Fitting an antibody to an archaeal ribosomal protein

How does an antibody grip a surface where charged and oily groups sit side by side? This site mixes lysines and glutamates with nonpolar side chains and exposed backbone. Polar groups that give up their water need new partners, while nonpolar groups need a close fit.

The target is an archaeal protein containing a large ribosomal subunit uL15/eL18 domain: MISQTLIKQREKRKTNPALVEIIEFARKKELLELAKRLSGPTRKQTKINVGEIDRLKEKNILVIGKVLGEGEIEHKINISALSFSKQAKEKLKKAGCEIRTIKEEIEKNHKLEGVKII

The starting binder is an antibody Fv, with a heavy and a light variable domain: VH: QVQLQESGPGLVKPSETLSLTCTVSGYSIKPIDELGWIRQPPGKGLEWIGSIDYFGFTDYNPSLKTRVTISVDTSKNQFSLKLSSVTAADTAVYYCAREGGGGGGSYYNSIDAFDIWGQGTMVTVSS VL: QSALTQPPSASGSPGQSVTISCTGTSSNIGGYDFVSWYQQHPGKAPKLMIYEVSKRPSGVPDRFSGSKSGNTASLTVSGLQAEDEADYYCSSVTDSDDTVFGGGTKLTVL

A model of the two together, with the target as the first chain:
Amino acid sequence: MISQTLIKQREKRKTNPALVEIIEFARKKELLELAKRLSGPTRKQTKINVGEIDRLKEKNILVIGKVLGEGEIEHKINISALSFSKQAKEKLKKAGCEIRTIKEEIEKNHKLEGVKII
Amino acid sequence: QVQLQESGPGLVKPSETLSLTCTVSGYSIKPIDELGWIRQPPGKGLEWIGSIDYFGFTDYNPSLKTRVTISVDTSKNQFSLKLSSVTAADTAVYYCAREGGGGGGSYYNSIDAFDIWGQGTMVTVSS
Amino acid sequence: QSALTQPPSASGSPGQSVTISCTGTSSNIGGYDFVSWYQQHPGKAPKLMIYEVSKRPSGVPDRFSGSKSGNTASLTVSGLQAEDEADYYCSSVTDSDDTVFGGGTKLTVL
Repeated sequence: MISQTLIKQREKRKTNPALVEIIEFARKKELLELAKRLSGPTRKQTKINVGEIDRLKEKNILVIGKVLGEGEIEHKINISALSFSKQAKEKLKKAGCEIRTIKEEIEKNHKLEGVKII
Repeated sequence: QVQLQESGPGLVKPSETLSLTCTVSGYSIKPIDELGWIRQPPGKGLEWIGSIDYFGFTDYNPSLKTRVTISVDTSKNQFSLKLSSVTAADTAVYYCAREGGGGGGSYYNSIDAFDIWGQGTMVTVSS
Repeated sequence: QSALTQPPSASGSPGQSVTISCTGTSSNIGGYDFVSWYQQHPGKAPKLMIYEVSKRPSGVPDRFSGSKSGNTASLTVSGLQAEDEADYYCSSVTDSDDTVFGGGTKLTVL
């Protein structure tokens, strides 16, 4: 069971107001697994290249971290993240991918059904 | 309507740390935004120092990387630059600039170039 | 030394066209569609004129156009006017997601 109390305690330790805002948003939407993972240590946030993403078979991906531009992506996917490099944005757009903020993804898919969180 | 304004000391002694703040007005910083610091020595060209996004991910010019720290405080709508161990070679006009905006908070139609610049602040490194 | 090479100067008479080149490598201009051009009048901040190789932001007249071929990007200013006299800088993104600028071109309107 994911504790709202634990998430709130971790939230108070974060110095980045932008991260606190998205953690609170996820928590209020009852997406407690996402909120828990967002509230974890910042050094554990994912940095992943588009080439690595292309090798995943998932069509809906949420990255708790930054997407980088190394490699190629040939599959059309829906992807959200905290941040995207300029190279990543260009390659994802050229492949016809839908790029969203995490907040936009939650608004479109309230339960994150079918979304792989990495 | 959207404005960026650099502020900080105009005179810094050699070996000390140059510290500047960029204040954004006319909108709140959004997840798709990046803020860059760019400098221009007198009579010379533009040099990118580094950039930071809403969540604090940074990229730094490799030639300055060991001396530069860029930070963001979205609750204050502010970005900051610290450049340590300065010399006369660091004398320049310092600009902050936004990129990634123009898309209404989404990646669709974002401008991935520096579309809004501050007016610049001159920093002189001298004894 | 700038990562992108521009001619130090260019000139033209009113009404003519002038093209300013910006040469890089396959690791920046040749590899990515992130070429931007900035106009800077003396004592002023740069102004974005072209982004993503050929797109104009709102308010930039269509006599400013951009293109690229291989590792060279070009800014063309047609119908040259006195107020176009300024410094022009190209910019691109590298394989490392770094921003680089050209050395600048002083455009003189004769």

All structures here are computer predictions, and every outcome is calculated from the modelled interface rather than measured. Numbering is sequential along each chain, not by an antibody scheme. Each candidate is a mutation of the parent, meaning the best design so far. The first parent is the starting binder, which the prediction cannot place reliably on the target.

1. Q: Is the effect of heavy D53H on predicted affinity positive, negative, or null? A: Positive, and large. The binder now takes up a definite position, with heavy H53, in CDR-H2, hydrogen bonding to the backbone of target L82 and resting against target S83. Histidine offers a flat ring and a hydrogen-bond donor, which may suit this spot better than a charged aspartate that is costly to bury. This candidate becomes the parent.

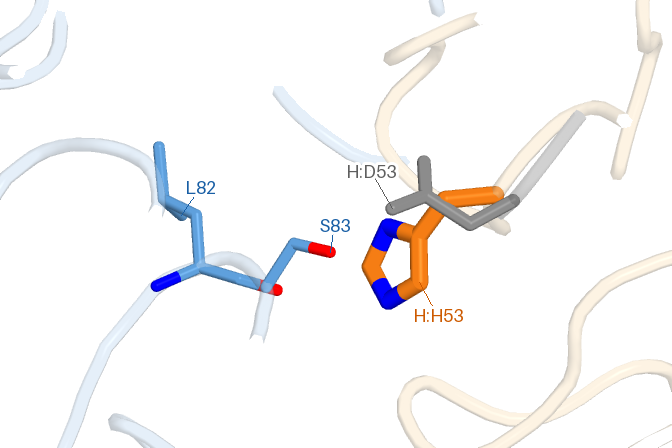
Heavy D53H beside target L82 and S83, with the old side chain gray, the new one orange and target residues blue. These views use one predicted model apiece and draw its polar contacts as dashes; a bond that most other predictions lack is treated as absent in the text.

2. Q: Tell me whether light D97G affects how the binder binds the target. A: It seems to: predicted binding weakens sharply. In the parent, light D97 in CDR-L3 lies against target S85 and K86 and hydrogen bonds to the K86 backbone. With glycine, the complex has no dependable arrangement. Removing the side chain probably takes away an anchor, and may loosen the loop as well. The parent stays.

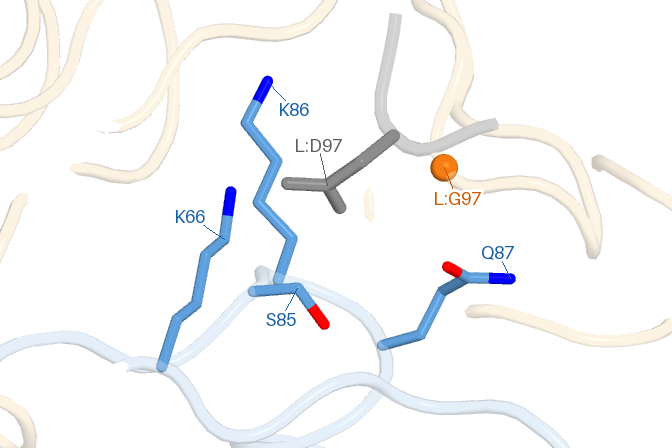
Light D97G with target K66, S85, K86 and Q87.

3. Q: Does heavy Y54P render the binder less effective at binding the target? A: Yes, far less effective in the prediction. Heavy Y54, in CDR-H2, leans on target A18 and hydrogen bonds to target E21, whereas the proline candidate cannot be placed with confidence. Proline has no hydroxyl to offer the glutamate, and it also restricts the backbone. Either could be responsible. Tyrosine is kept.

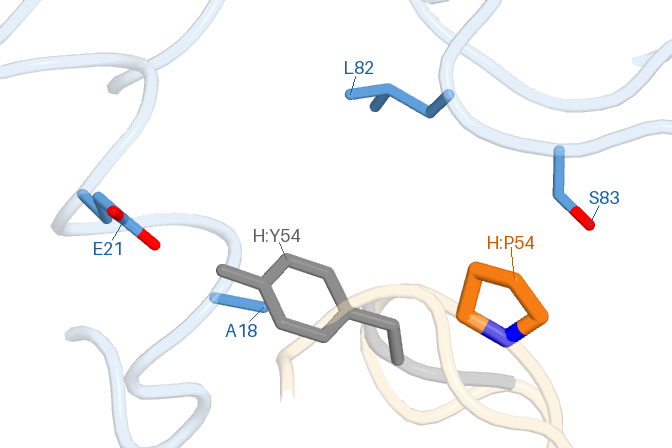
Heavy Y54P with target A18, E21, L82 and S83.

4. Q: Tell me plainly whether heavy S110Y helps or harms predicted binding. A: Neither, really. Heavy S110, in CDR-H3, only grazes target K93, while tyrosine lies along target K89 and hydrogen bonds to it. Elsewhere, heavy D112 gains contact with target K86, but heavy E34 loses its salt bridge to that lysine. The gains and the loss may cancel, so it pays to look beyond the mutated residue. The parent is unchanged.

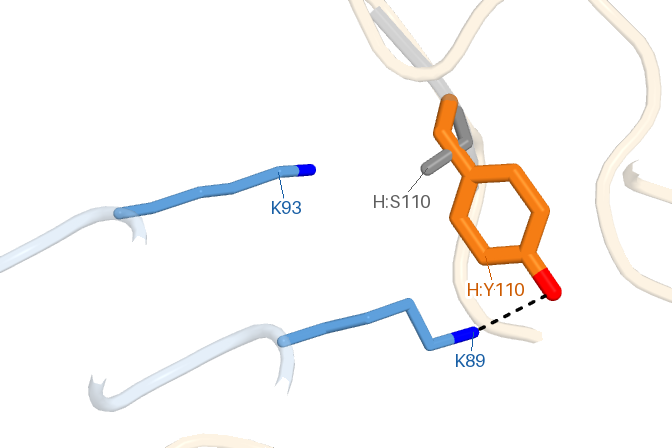
Heavy S110Y with target K89 and K93.

5. Q: Is the effect of heavy Y54F on computed affinity positive, negative, or null? A: Strongly negative. Phenylalanine keeps the ring that meets target A18 but lacks the hydroxyl suited to bonding with target E21, and the binder no longer settles into a reliable position. Since only the hydroxyl differs, that group appears important in this parent, and its absence may explain part of the proline result too. The mutation is dropped.

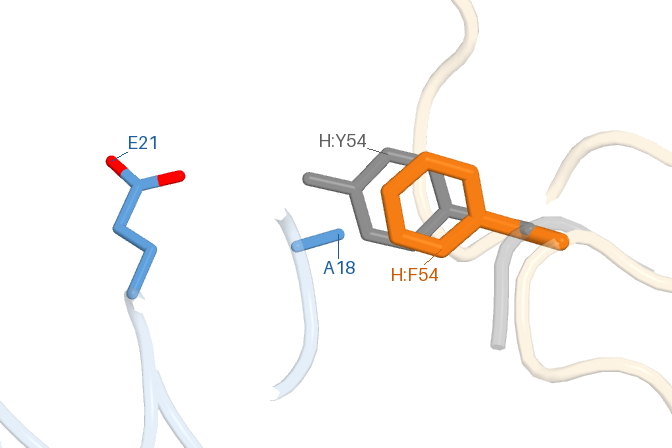
Heavy Y54F with target A18 and E21.

6. Q: Tell me whether heavy D112S affects how the binder binds the target. A: It doesn't appear to, as predicted binding is about level. Heavy D112, in CDR-H3, forms a salt bridge with target K89, and serine keeps no lasting contact with the target. An exposed charge pair can be worth little, because water solvates both partners well, and that may be the case here. The parent keeps its aspartate.

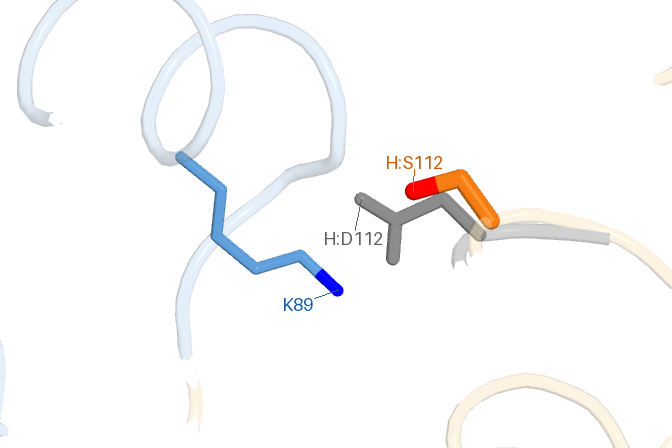
Heavy D112S with target K89.

7. Q: Does heavy F57S render the binder less effective at binding the target? A: Yes, much less effective, as modelled. The ring of heavy F57, in CDR-H2, covers target G65, K66, L82 and S83. With serine, the binder's placement becomes uncertain. A small polar side chain presumably cannot replace a broad nonpolar face spanning both stretches of the target. Phenylalanine stays.

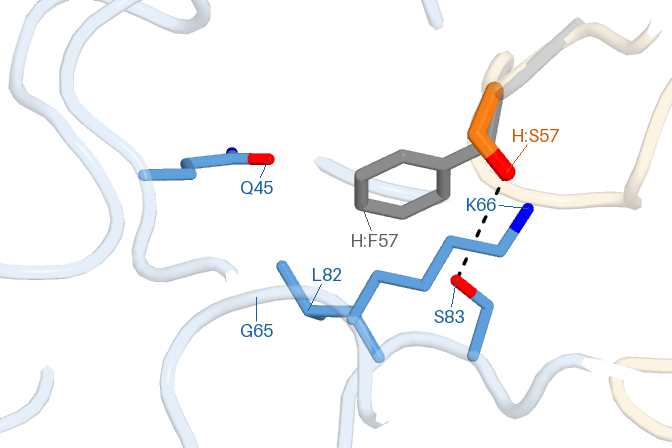
Heavy F57S with target Q45, G65, K66, L82 and S83.

8. Q: Tell me plainly whether light Y32I helps or harms predicted binding. A: It harms it greatly. Light Y32, in CDR-L1, both rests against target Q87 and hydrogen bonds to it, and the isoleucine candidate yields no trustworthy complex. Isoleucine is shorter, branched and without a polar tip, so it probably cannot match tyrosine's fit to the glutamine amide. The parent stands.

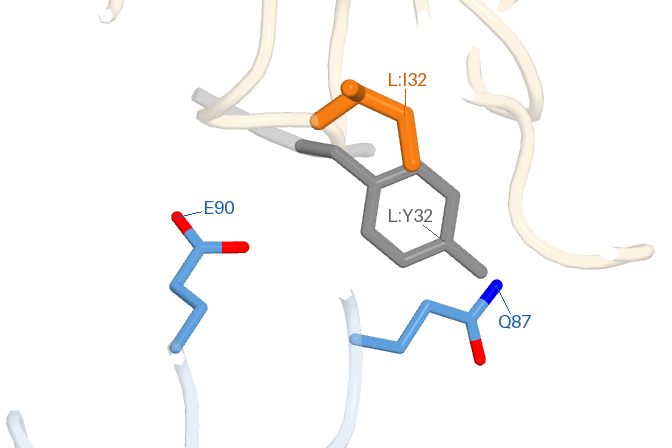
Light Y32I, laid onto the parent's pose, with target Q87 and E90.

9. Q: Is the effect of light D97Y on modelled affinity positive, negative, or null? A: Negative, by a wide margin. The aspartate's contacts with target S85 and K86, including the bond to the K86 backbone, give way to a complex with no settled geometry. Both tiny glycine and bulky tyrosine fare badly here, which suggests that the position needs a compact hydrogen-bond acceptor, probably helped by a negative charge near the lysine. Aspartate remains.

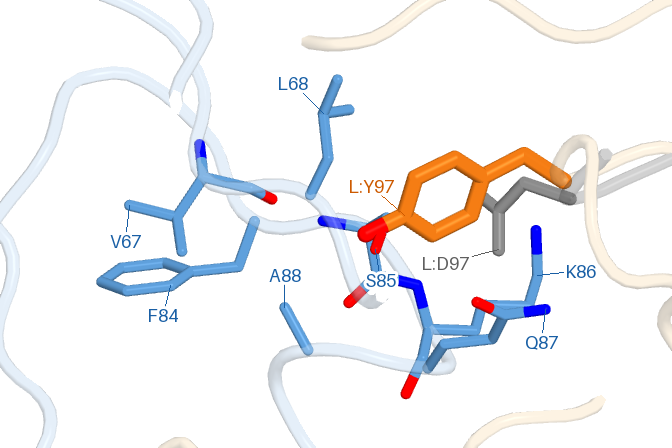
Light D97Y, laid onto the parent's pose, with target V67, L68, F84, S85, K86, Q87 and A88.

10. Q: Tell me whether heavy F55Y affects how the binder binds the target. A: It seems to: predicted binding improves. Either ring at this CDR-H2 position nestles against target A18, L19, I22 and L82, while its backbone hydrogen bonds to target N16. The added hydroxyl finds no partner on the target, so the local contacts do not explain the gain. A subtle repositioning may, since framework residue heavy T74 now meets target A18 and heavy Y107 meets target T101. This candidate becomes the parent.

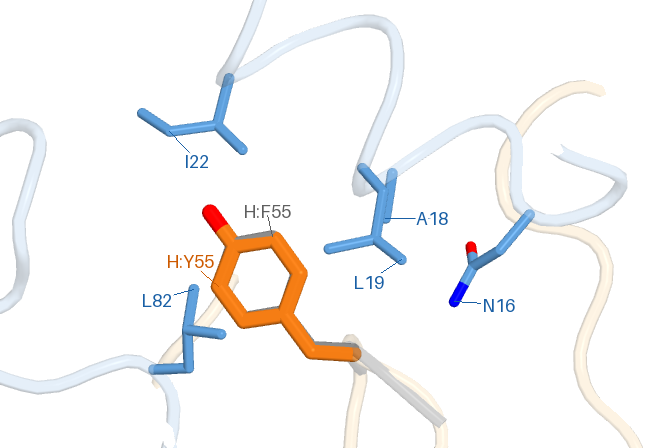
Heavy F55Y with target N16, A18, L19, I22 and L82.

11. Q: Does heavy Y54L render the binder less effective at binding the target? A: Yes, it is predicted to be less effective. Leucine still touches target A18 and adds a backbone hydrogen bond to target N16, but the bond to target E21 is gone. Further off, heavy Y108 takes over from heavy Y107 in bonding through its backbone to target K93. Heavy Y108 also reaches target I99, and light Y32 reaches target E90. Like proline and phenylalanine, leucine lacks a hydroxyl, a plausible common cause. Its milder loss may reflect the different parent. Tyrosine is retained.

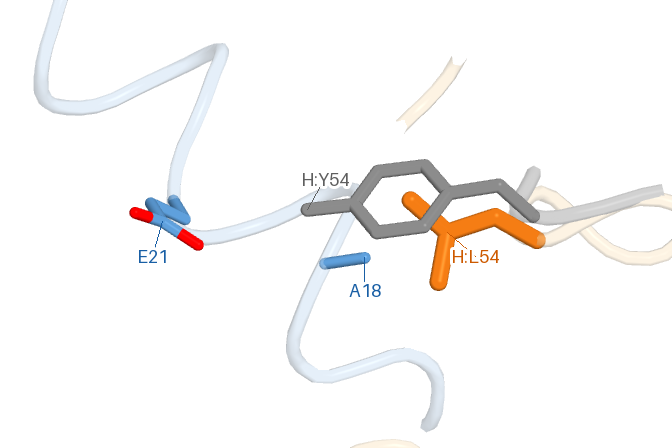
Heavy Y54L with target A18 and E21.

12. Q: Tell me plainly whether heavy G56L helps or harms computed binding. A: It harms it severely. Heavy G56, in CDR-H2, just brushes target N16, and leucine presses against it. Heavy Y55 loses its backbone bond to N16, heavy T74 leaves target A18, and the salt bridge from heavy E34 to target K86 breaks. New backbone bonds from heavy Y107 to target E104 and from heavy Y108 to target K93 do not compensate, nor does added contact between heavy D112 and target K89. The loop probably needs glycine's small size or backbone freedom. The parent is kept.

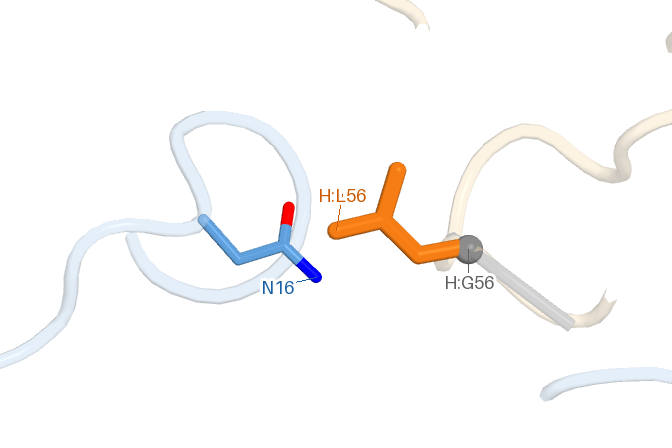
Heavy G56L with target N16.

13. Q: Is the effect of light F34L on predicted affinity positive, negative, or null? A: Positive. In CDR-L1, leucine lies against target K86 and E90, just as phenylalanine does. The differences appear in CDR-H3, where heavy E99 gains contact with target K86, heavy S110 hydrogen bonds to target K93, and heavy D112 forms a salt bridge with K93. Heavy Y107 gives up its backbone bond to K93. The smaller side chain may let the neighbouring loop settle closer to these lysines. This candidate becomes the parent.

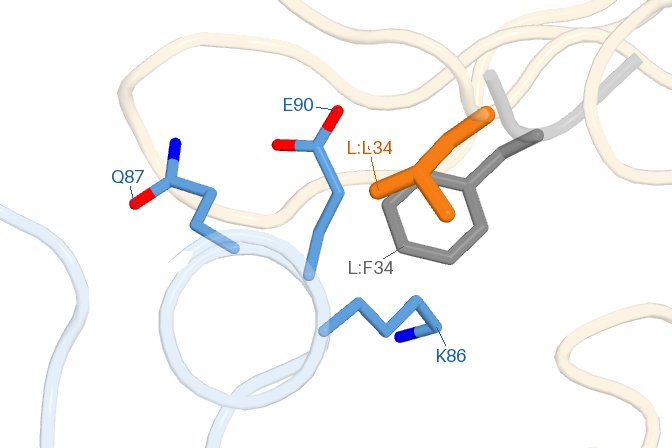
Light F34L with target K86, Q87 and E90.

14. Q: Tell me whether heavy P31L affects how the binder binds the target. A: It seems to: predicted binding weakens greatly. Heavy P31, in CDR-H1, sits against target T101, while leucine makes no consistent contact. Heavy Y54 gains a backbone bond to target N16, but heavy T74 loses its bond to the target A18 backbone, and light D97 loses a salt bridge to target K86. Such distant losses suggest that proline's rigidity helps position the whole binder. Proline stays.

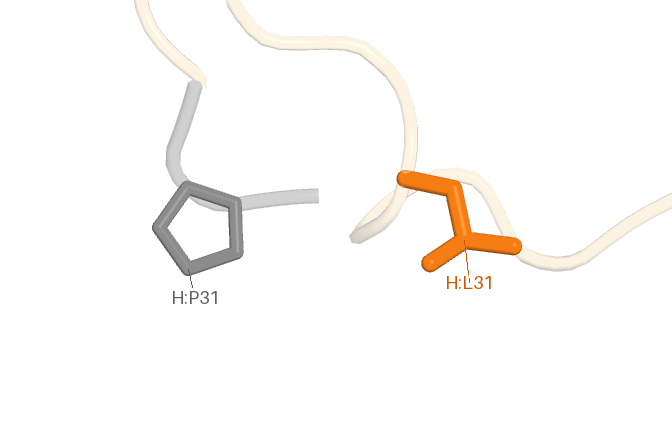
Heavy P31L, with the parent laid onto the new pose and no target residue close enough to be drawn.

The best design overall is candidate 13, which carries heavy D53H, heavy F55Y and light F34L. Its interface is confidently modelled, and its predicted binding is far better than that of the starting binder.

Its sequence is: VH: QVQLQESGPGLVKPSETLSLTCTVSGYSIKPIDELGWIRQPPGKGLEWIGSIHYYGFTDYNPSLKTRVTISVDTSKNQFSLKLSSVTAADTAVYYCAREGGGGGGSYYNSIDAFDIWGQGTMVTVSS VL: QSALTQPPSASGSPGQSVTISCTGTSSNIGGYDLVSWYQQHPGKAPKLMIYEVSKRPSGVPDRFSGSKSGNTASLTVSGLQAEDEADYYCSSVTDSDDTVFGGGTKLTVL

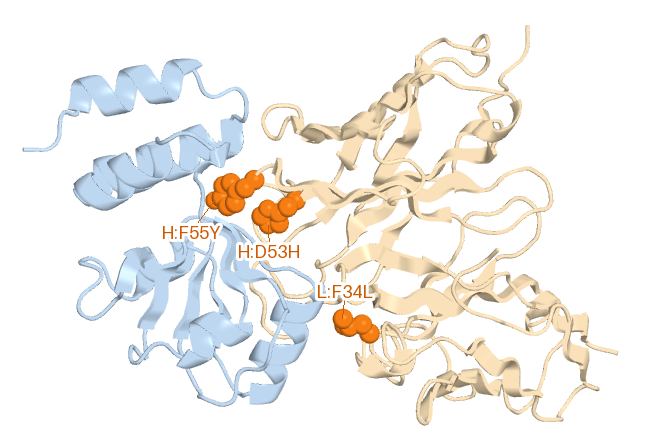
The whole final complex, with the target pale blue, the binder pale orange and side chains that differ from the start as orange spheres.

So what does this target want? The predictions favor a ring-rich CDR-H2, with histidine at heavy 53 for the target L82 backbone, tyrosine at heavy 55 over target A18, L19, I22 and L82, and phenylalanine at heavy 57 across target G65, K66, L82 and S83. Tyrosine is also preferred at heavy 54, beside target A18, although its bond to target E21 does not persist in the final model.

Around target K86, Q87 and E90, they favor aspartate at light 97, tyrosine at light 32 and leucine over phenylalanine at light 34. Heavy E34 and E99 pair with target K86, heavy D59 with target K66 and light D33 with target K94, while heavy Y107 covers target F84, K89 and I99 to T101, but none of these is tested by mutation. Heavy 110 and 112 appear tolerant, at least in the earlier parent.

The predictions argue against stripping the hydroxyl from heavy Y54, replacing the ring of heavy F57 or light Y32 with a smaller group, or giving up the carboxylate of light D97. They also favor keeping heavy G56 and P31, which touch little of the target but probably hold their loops in shape.